Student: The target is lysozyme g from Anabas testudineus, with this sequence: LSACASEVIMKVDTTGASKKTALQYNLTYKGVNASHQMAQADAARLYDLRIIKRVGREFGIEPAVIAAIISRESRAGNLLQEVNVNLNQGGYTPQGAWNREGDLRQCTERLADCIEQIKFRHPDWSKAHWLKGGIAAYNTGVENVHDRVHVDEYTTNGDYSNDVVARAQWYKEYRGY

The starting design is a 63-residue minibinder: QLAALENALADAQHRRDAARRYAARRARSGRGSARSRRQARQQDQRDQQLIQALQRLIRQAQQ

Co-folded model of the target and the binder:
């Protein structure tokens, strides 16, 4: 069974979003509360909960983590809509990583592999550290996750796993994931 | 708006780089199917398109 059994995510330590990440939502504060606010702001644009749960079951990934990554990377589709509107005047329509179920499955499969590689490299870490490290590795690569205390050192804005974990905890608690 | 675009670009670039290293690692070890490799190439093309689109929006916002 994967390190992503349903209760593991709630046991993962998190400091939430950095100030730089929170600024994209015009928040004047950082931390777990900022991540929660961003997750709440994106909640209505997520895929159908049933789709996210099915993909999570297929790959042994906590559905709330999948929702959180979608929120962090594309504001649950809002950024992709903005890109499409602003660039479509020349007939160009980009497609993002998370905008259909097949893409959701492929990205979730890679995340599951990141977690397994963290387990292989650090068999002495806890399940919570495997999950957090795998989330960080999804952003920065397994080779850049060296230390369970500093897993985000090389992630975007230094907060990728902290922010994703905080968002996931909010989705699990408040949106039935 | 500019900060949000720059963060999205950085995230997409990190994700693409990590995915490319993952694909290269699997290729060196002989792991992975032809279907898996095709899906990875398709995802990489979509990532490139997203990155280019974000770069254009950033340039427009800076004007």
């Amino acid at each position: 069974l994967s390190a992503c059994a349903s209760e593991v995510i709630m046991k993962v330590d998190t400091t939430g979003a950095s100030k730089k990440t929170a600024l994209q939502y015009n928040l004047t504060y950082k931390g777990v509360n900022a991540s929660h606010q961003m997750a709440q702001a994106d909640a209505a644009r997520l895929y159908d909960l049933r789709i996210i749960k099915r993909v999570g079951r297929e790959f042994g990934i906590e559905p709330a983590v999948i929702a959180a990554i979608i929120s962090r990377e594309s504001r649950a589709g809002n950024l992709l809509q903005e890109v499409n509107v602003n660039l479509n005047q020349g007939g160009y329509t980009p497609q993002g990583a998370w905008n259909r179920e097949g893409d959701l499955r492929q990205c979730t499969e890679r995340l599951a592999d990141c977690i397994e590689q963290i387990k292989f490299r650090h068999p002495d870490w806890s399940k919570a550290h495997w999950l957090k490290g795998g989330i960080a590795a999804y952003n920065t690569g397994v080779e850049n996750v060296h230390d369970r205390v500093h897993v985000d050192e090389y992630t975007t804005n230094g907060d990728y796993s902290n922010d994703v974990v905080a968002r996931a905890q909010w989705y699990k608690e408040y949106r039935g994931y | 708006q500019l900060a949000a675009l720059e963060n999205a670009l950085a995230d997409a670039q990190h994700r693409r780089d990590a995915a490319r290293r993952y694909a290269a690692r699997r290729a060196r070890s002989g792991r992975g199917s032809a279907r898996s490799r095709r899906q990875a190439r398709q995802q990489d093309q979509r990532d490139q398109q997203l990155i280019q689109a974000l770069q254009r929006l950033i340039r427009q916002a800076q004007q």

Where do they meet?

Tutor: Every structure and outcome here is a computed prediction, untested by experiment. The binder's first helix runs along a largely polar stretch of the target that includes Arg72, Glu73, Arg110, Asn139, Glu143 and Thr156. The target also offers a hydrophobic patch, where Leu79 meets the first helix and Val83 and Leu87 meet the second.

Student: With the starting design as the parent sequence, what does R56L do?

Tutor: The predicted effect is neutral. In the binder's second helix, Arg56 rests against target Leu87, whereas leucine lies against target Tyr92. One nonpolar contact seems to replace another, and the substitution is not kept.

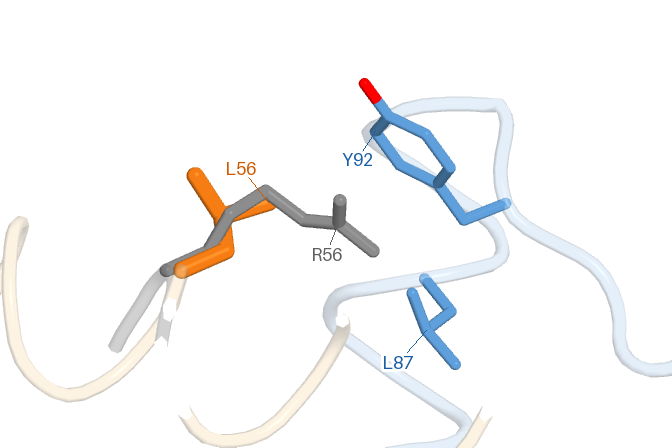
R56L, with the old side chain in gray, the new one in orange, and target Leu87 and Tyr92 in blue. These views use one predicted model apiece and draw its polar contacts as dashes; the discussion ignores those that don't recur across predictions.

Student: What about D11H?

Tutor: It is computed to be unfavorable. Asp11, in the binder's first helix, forms a salt bridge with target Arg72 and a hydrogen bond with target Thr156. With histidine, the binder cannot be placed reliably. A bulkier, mostly uncharged ring is probably a poor substitute for a small carboxylate beside an arginine.

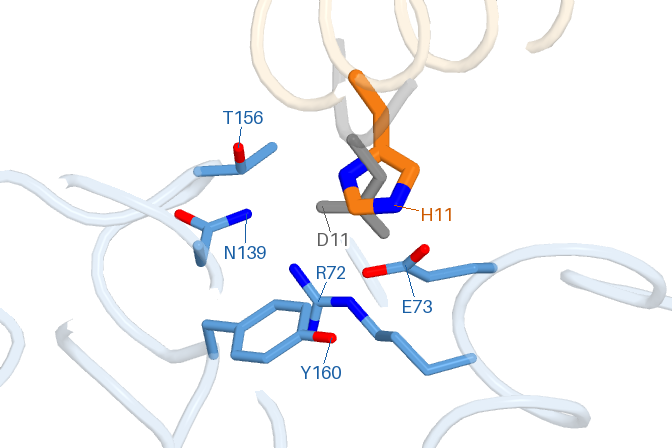
D11H with target Arg72, Asn139 and Thr156.

Student: How does A19R fare?

Tutor: It makes no appreciable difference. Binder Ala19 touches target Arg110, and arginine keeps that contact while bringing like charges together. Binder Asp11 loses its salt bridge, and binder Leu50 gains contact with target Tyr92, which may compensate. The parent sequence stays.

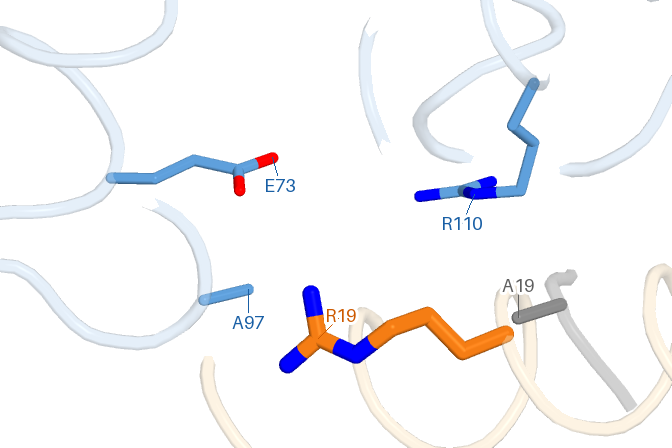
A19R with target Glu73, Ala97 and Arg110.

Student: And L50K/L57M, in the second helix?

Tutor: The predicted effect is negative. Binder Leu50 only grazes target Leu80 and Pro94, while binder Leu57 sits against target Val83 and Asn86. The variant has no dependable binding geometry. A charge near the hydrophobic patch could be at fault, but neither substitution is tested alone.

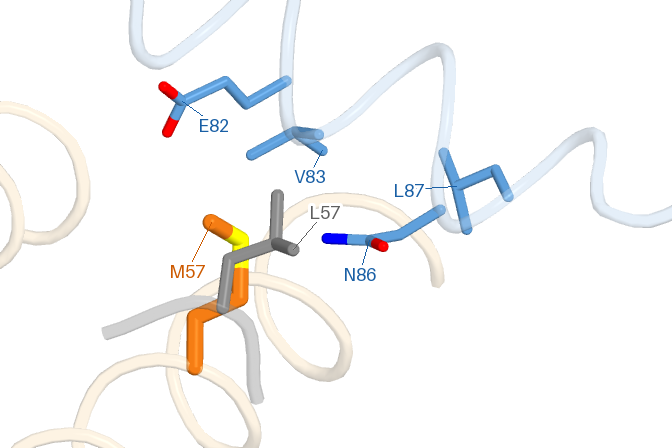
L57M with target Val83, Asn86 and Leu87.

Student: What happens with R15P?

Tutor: The prediction is about level, so it is not adopted. Binder Arg15 forms a salt bridge with target Glu73; proline loses the charge pairing but still touches that residue. The binder shifts, loosening contacts around target Asn139, Thr155 and Thr156 and gaining others at Gln24 and Ala76. Proline usually strains a helix, and the rearrangement may offset the cost.

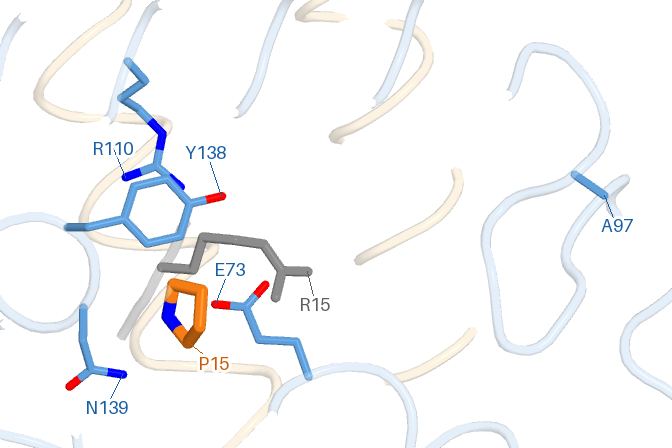
R15P with target Glu73, Tyr138 and Asn139.

Student: What does A4Q do?

Tutor: Its computed effect is neutral. Binder Ala4 touches target Gln24. Glutamine keeps that contact, hydrogen-bonds to the same residue's backbone and reaches target Leu79, while binder His14 loses touch with target Thr155. The added contacts bring no net gain, and alanine stays.

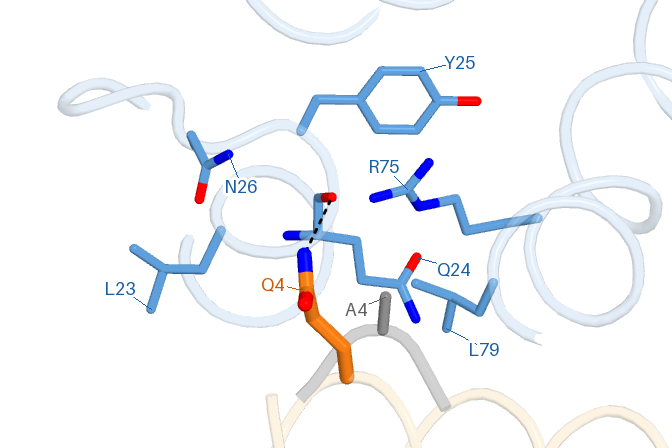
A4Q with target Gln24 and Leu79.

Student: And Q1Y/A4E?

Tutor: This pair is computed to be unfavorable. At the binder's tip, Gln1 has no stable partner, and tyrosine merely brushes target Glu82. Binder Glu4 trades the Gln24 contact for a salt bridge with target Arg75, and binder Asn7 gains a hydrogen bond to target Gln24. These contacts do not explain the decline, and neither substitution can be singled out.

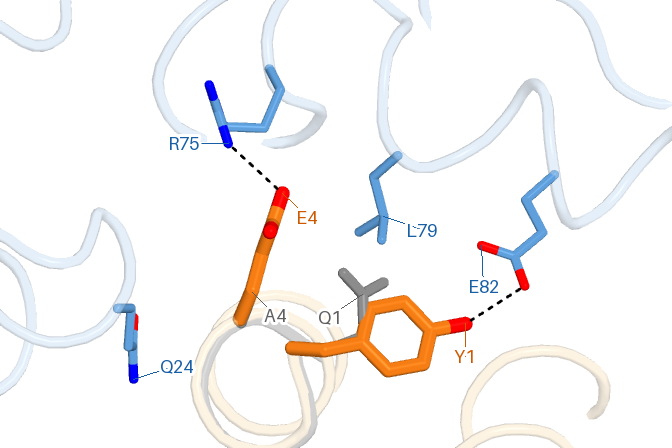
Q1Y/A4E with target Gln24, Arg75 and Glu82.

Student: How about Q39N?

Tutor: The predicted outcome is essentially unchanged. In the binder's second helix, Gln39 hydrogen-bonds through its backbone to target Gln106. Asparagine only skims that area. Binder Leu5 gains contact with target Leu79 as binder His14 loses target Thr155, and the variant is set aside.

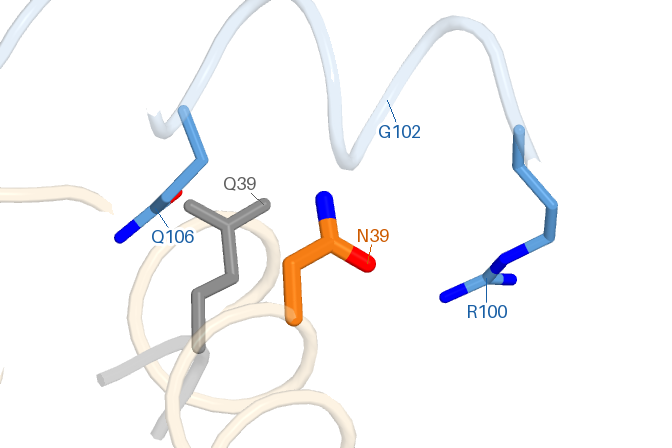
Q39N with target Arg100, Gly102 and Gln106.

Student: What comes of D11H/L54M?

Tutor: The predicted effect is negative. In the parent sequence, Asp11 engages target Arg72 and Thr156, and Leu54 lightly touches target Leu79 and Val83. The variant's position on the target is uncertain. Since D11H behaves this way alone, it is the likely cause, and methionine does not rescue it.

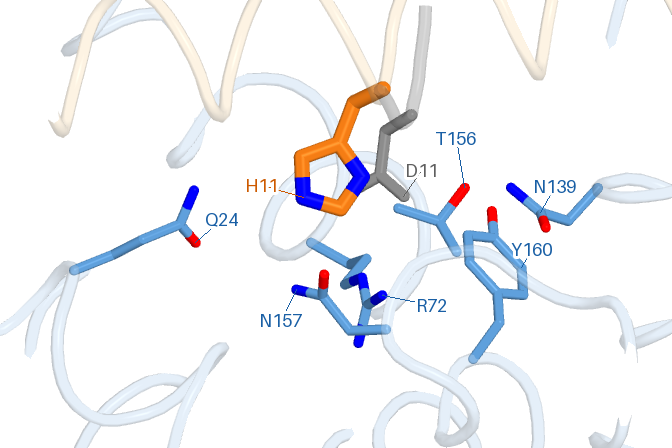
D11H with target Arg72, Thr156 and Tyr160.

Student: And Q39M?

Tutor: It comes out about even and is not kept. Methionine lies against target Gly102 in place of the backbone bond to Gln106, and binder His14 fits less closely against target Asn139. Together with Q39N, this suggests that the side chain here matters little.

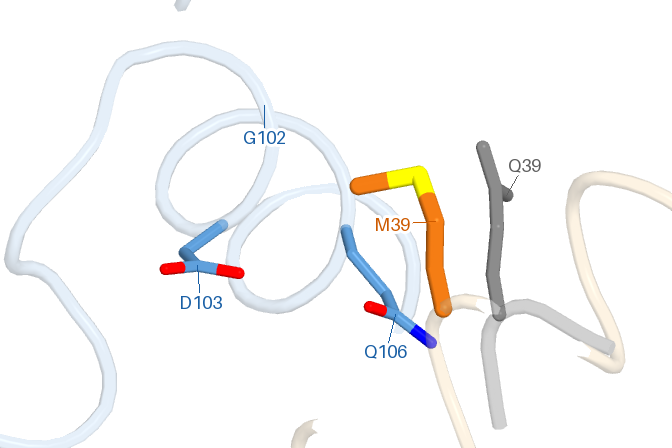
Q39M with target Gly102, Asp103 and Gln106.

Student: What does A3H change?

Tutor: The predicted effect is negligible. Neither alanine nor histidine makes a lasting target contact from this position. Binder Asp11 picks up a hydrogen bond to target Asn139, but the starting design remains the parent sequence.

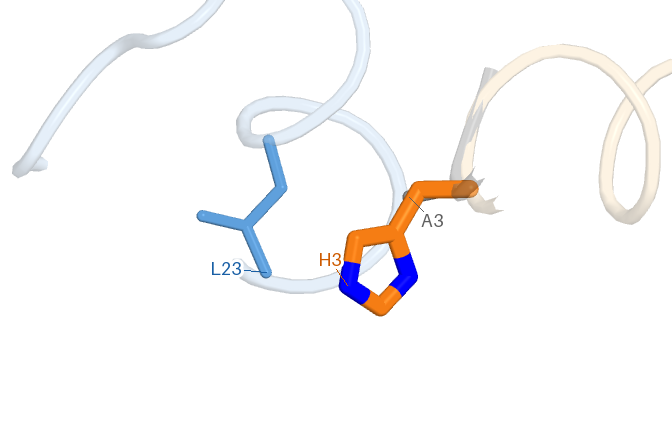
A3H with target Leu23.

Student: How does Y22Q fare?

Tutor: It is computed to be favorable. In the binder's first helix, Tyr22 leans on target Arg110 and Asp113. Glutamine hydrogen-bonds to both, and to the Arg110 backbone. An amide can both donate and accept hydrogen bonds, which probably suits this charged pair better than a ring does. Binder Ala18 also settles against target Thr140, although binder Arg25 nears the like charge of target Arg121. This variant becomes the parent sequence.

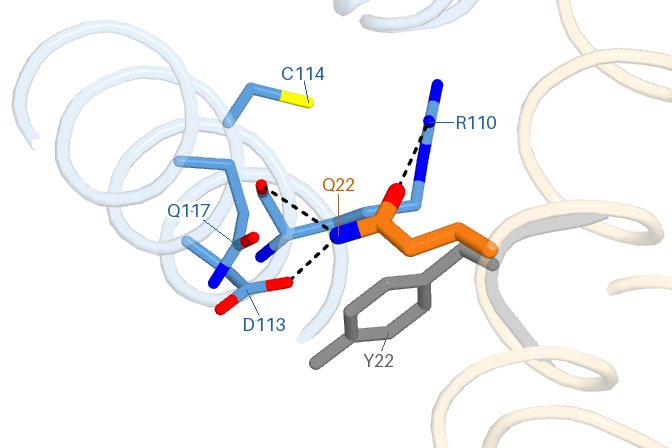
Y22Q with target Arg110 and Asp113.

Student: What about R15Y?

Tutor: The predicted effect is strongly negative. Binder Arg15 lies against target Glu73 and Tyr138, forming a salt bridge with the former. Tyrosine touches target Arg110 and Tyr138 but leaves Glu73 entirely. Proline is tolerated in the earlier parent sequence without the salt bridge, so lost charge alone is an incomplete explanation. The ring's bulk, or losing all contact with Glu73, may matter more.

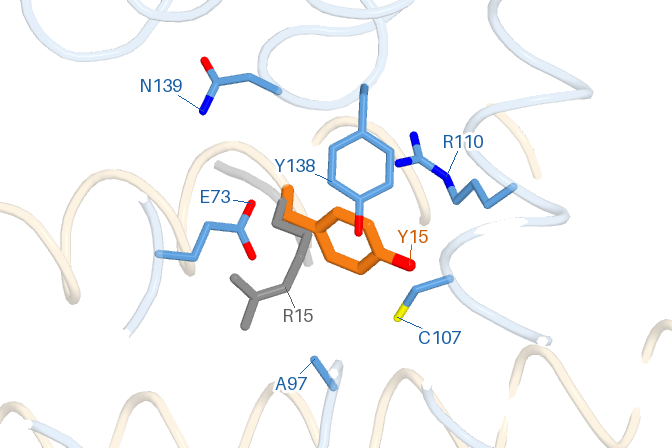
R15Y with target Glu73, Arg110 and Tyr138.

Student: And R21K/R46A?

Tutor: That variant is computed to be highly unfavorable. At binder position 21, lysine keeps the salt bridge to target Glu143 but loses arginine's close fit there and its hydrogen bond to the target Thr140 backbone. In the second helix, Ala46 gives up the salt bridge to target Asp103. A new one between binder Arg26 and target Glu109 evidently does not compensate. Either substitution, or both, could be responsible.

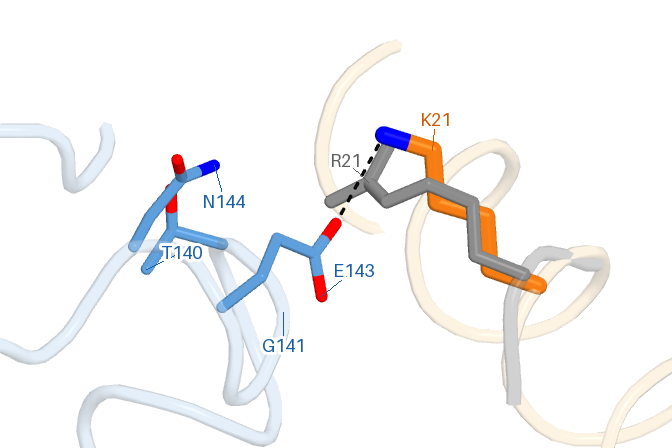
R21K with target Thr140 and Glu143.

Student: What happens with H14N?

Tutor: The predicted effect is positive. Binder His14 hydrogen-bonds to target Asn139 and Thr156, and asparagine preserves those bonds with less contact along Thr155 and Thr156. The backbone of binder Arg15 now bonds to that of target Asn139, suggesting that the smaller side chain lets the helix sit closer. H14N joins Y22Q in the parent sequence.

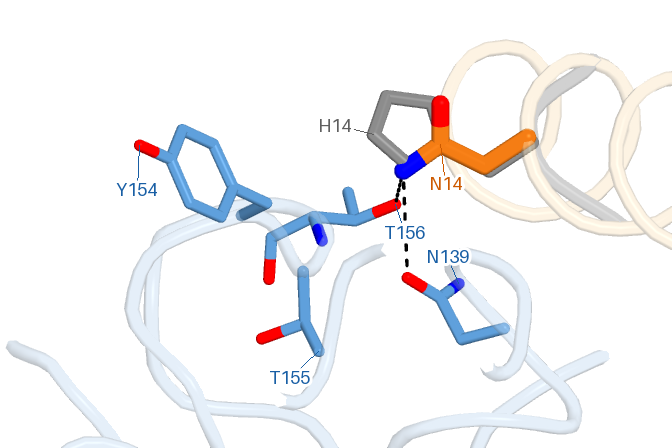
H14N with target Asn139, Thr155 and Thr156.

Student: How about A8M/A10G?

Tutor: Together they are computed to be favorable. Both binder alanines make only glancing contact. Met8 reaches target Leu79 and Leu80, a natural match for a flexible hydrophobic side chain, and the Gly10 backbone hydrogen-bonds to target Thr156. Binder Ala4 loses its contact with target Gln24. The credit cannot be divided, and both substitutions are carried forward.

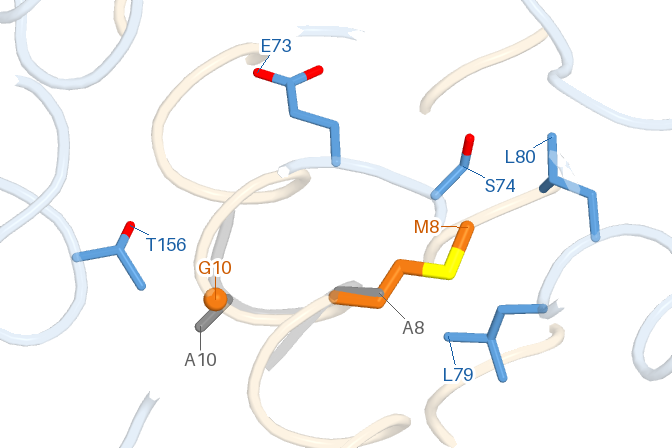
A8M/A10G with target Leu79, Leu80 and Thr156.

Student: What does D11E/A40V do?

Tutor: Its predicted effect is negative. Binder Glu11 retains the salt bridge with target Arg72 but lacks aspartate's hydrogen bonds to target Asn139 and Thr156, and the bond from binder Gly10 disappears too. Binder position 40 scarcely reaches target Gln106 with either residue. The longer acid is the likelier cause, though it is not tested alone.

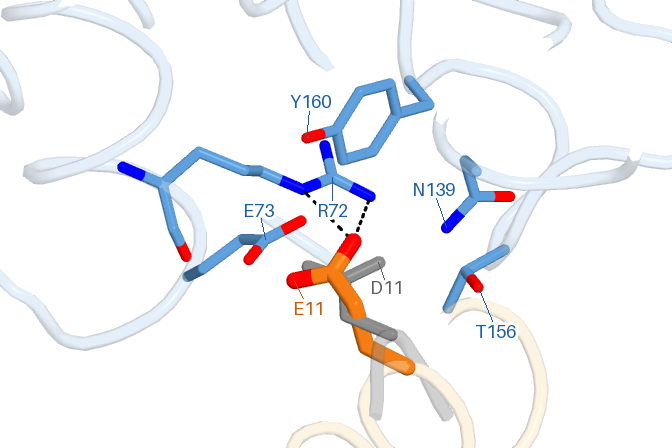
D11E with target Arg72, Asn139 and Thr156.

Student: And A18Q?

Tutor: It is computed to be very unfavorable. Binder Ala18 fits against target Thr140, while glutamine spreads across target Tyr138 through Gly141. Binder Arg15 loses its close fit against target Glu73, and binder Gln22 loses a hydrogen bond to target Arg110. The larger side chain probably crowds its neighbors out of position.

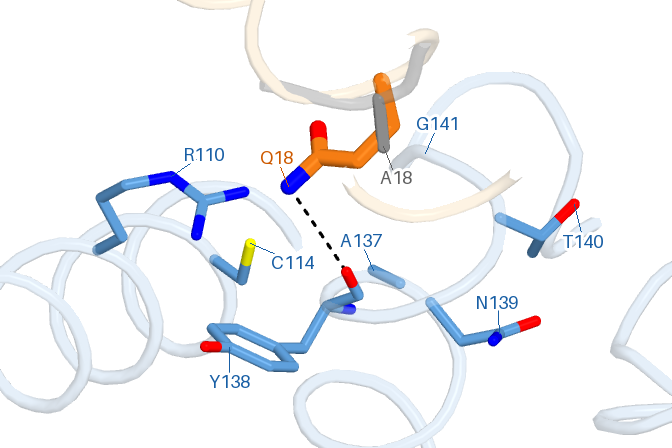
A18Q with target Tyr138, Asn139, Thr140 and Gly141.

Student: Which design is best overall?

Tutor: The one carrying A8M/A10G/H14N/Y22Q, which is predicted to be far better than the start and has a confidently modelled interface: QLAALENMLGDAQNRRDAARRQAARRARSGRGSARSRRQARQQDQRDQQLIQALQRLIRQAQQ

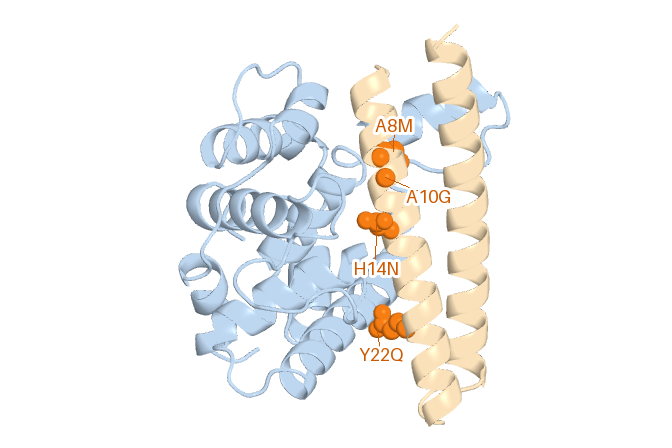
The final complex, with the target in pale blue, the binder in pale orange and the side chains that differ from the start as orange spheres.

Student: So what does this target want from a binder?

Tutor: The predictions favor an interface carried mainly by the first helix, with polar side chains of well-matched size. That means Asp11 facing target Arg72, Asn139 and Thr156, Asn14 facing target Asn139 and Thr156, and Gln22 facing target Arg110 and Asp113. They favor a small Ala18 and, as a pair, hydrophobic Met8 on the target's leucines with Gly10 beside target Thr156. Binder Arg15 and Arg21 meet target Glu73 and Glu143, while binder Leu57 covers target Val83.

They disfavor histidine at binder position 11, tyrosine at 15 and glutamine at 18, along with the pairs R21K/R46A, L50K/L57M, Q1Y/A4E and D11E/A40V. Positions 3, 19, 39 and 56 tolerate the substitutions tried without benefit. At the center of this site, the predictions favor preserving hydrogen bonds and avoiding extra bulk.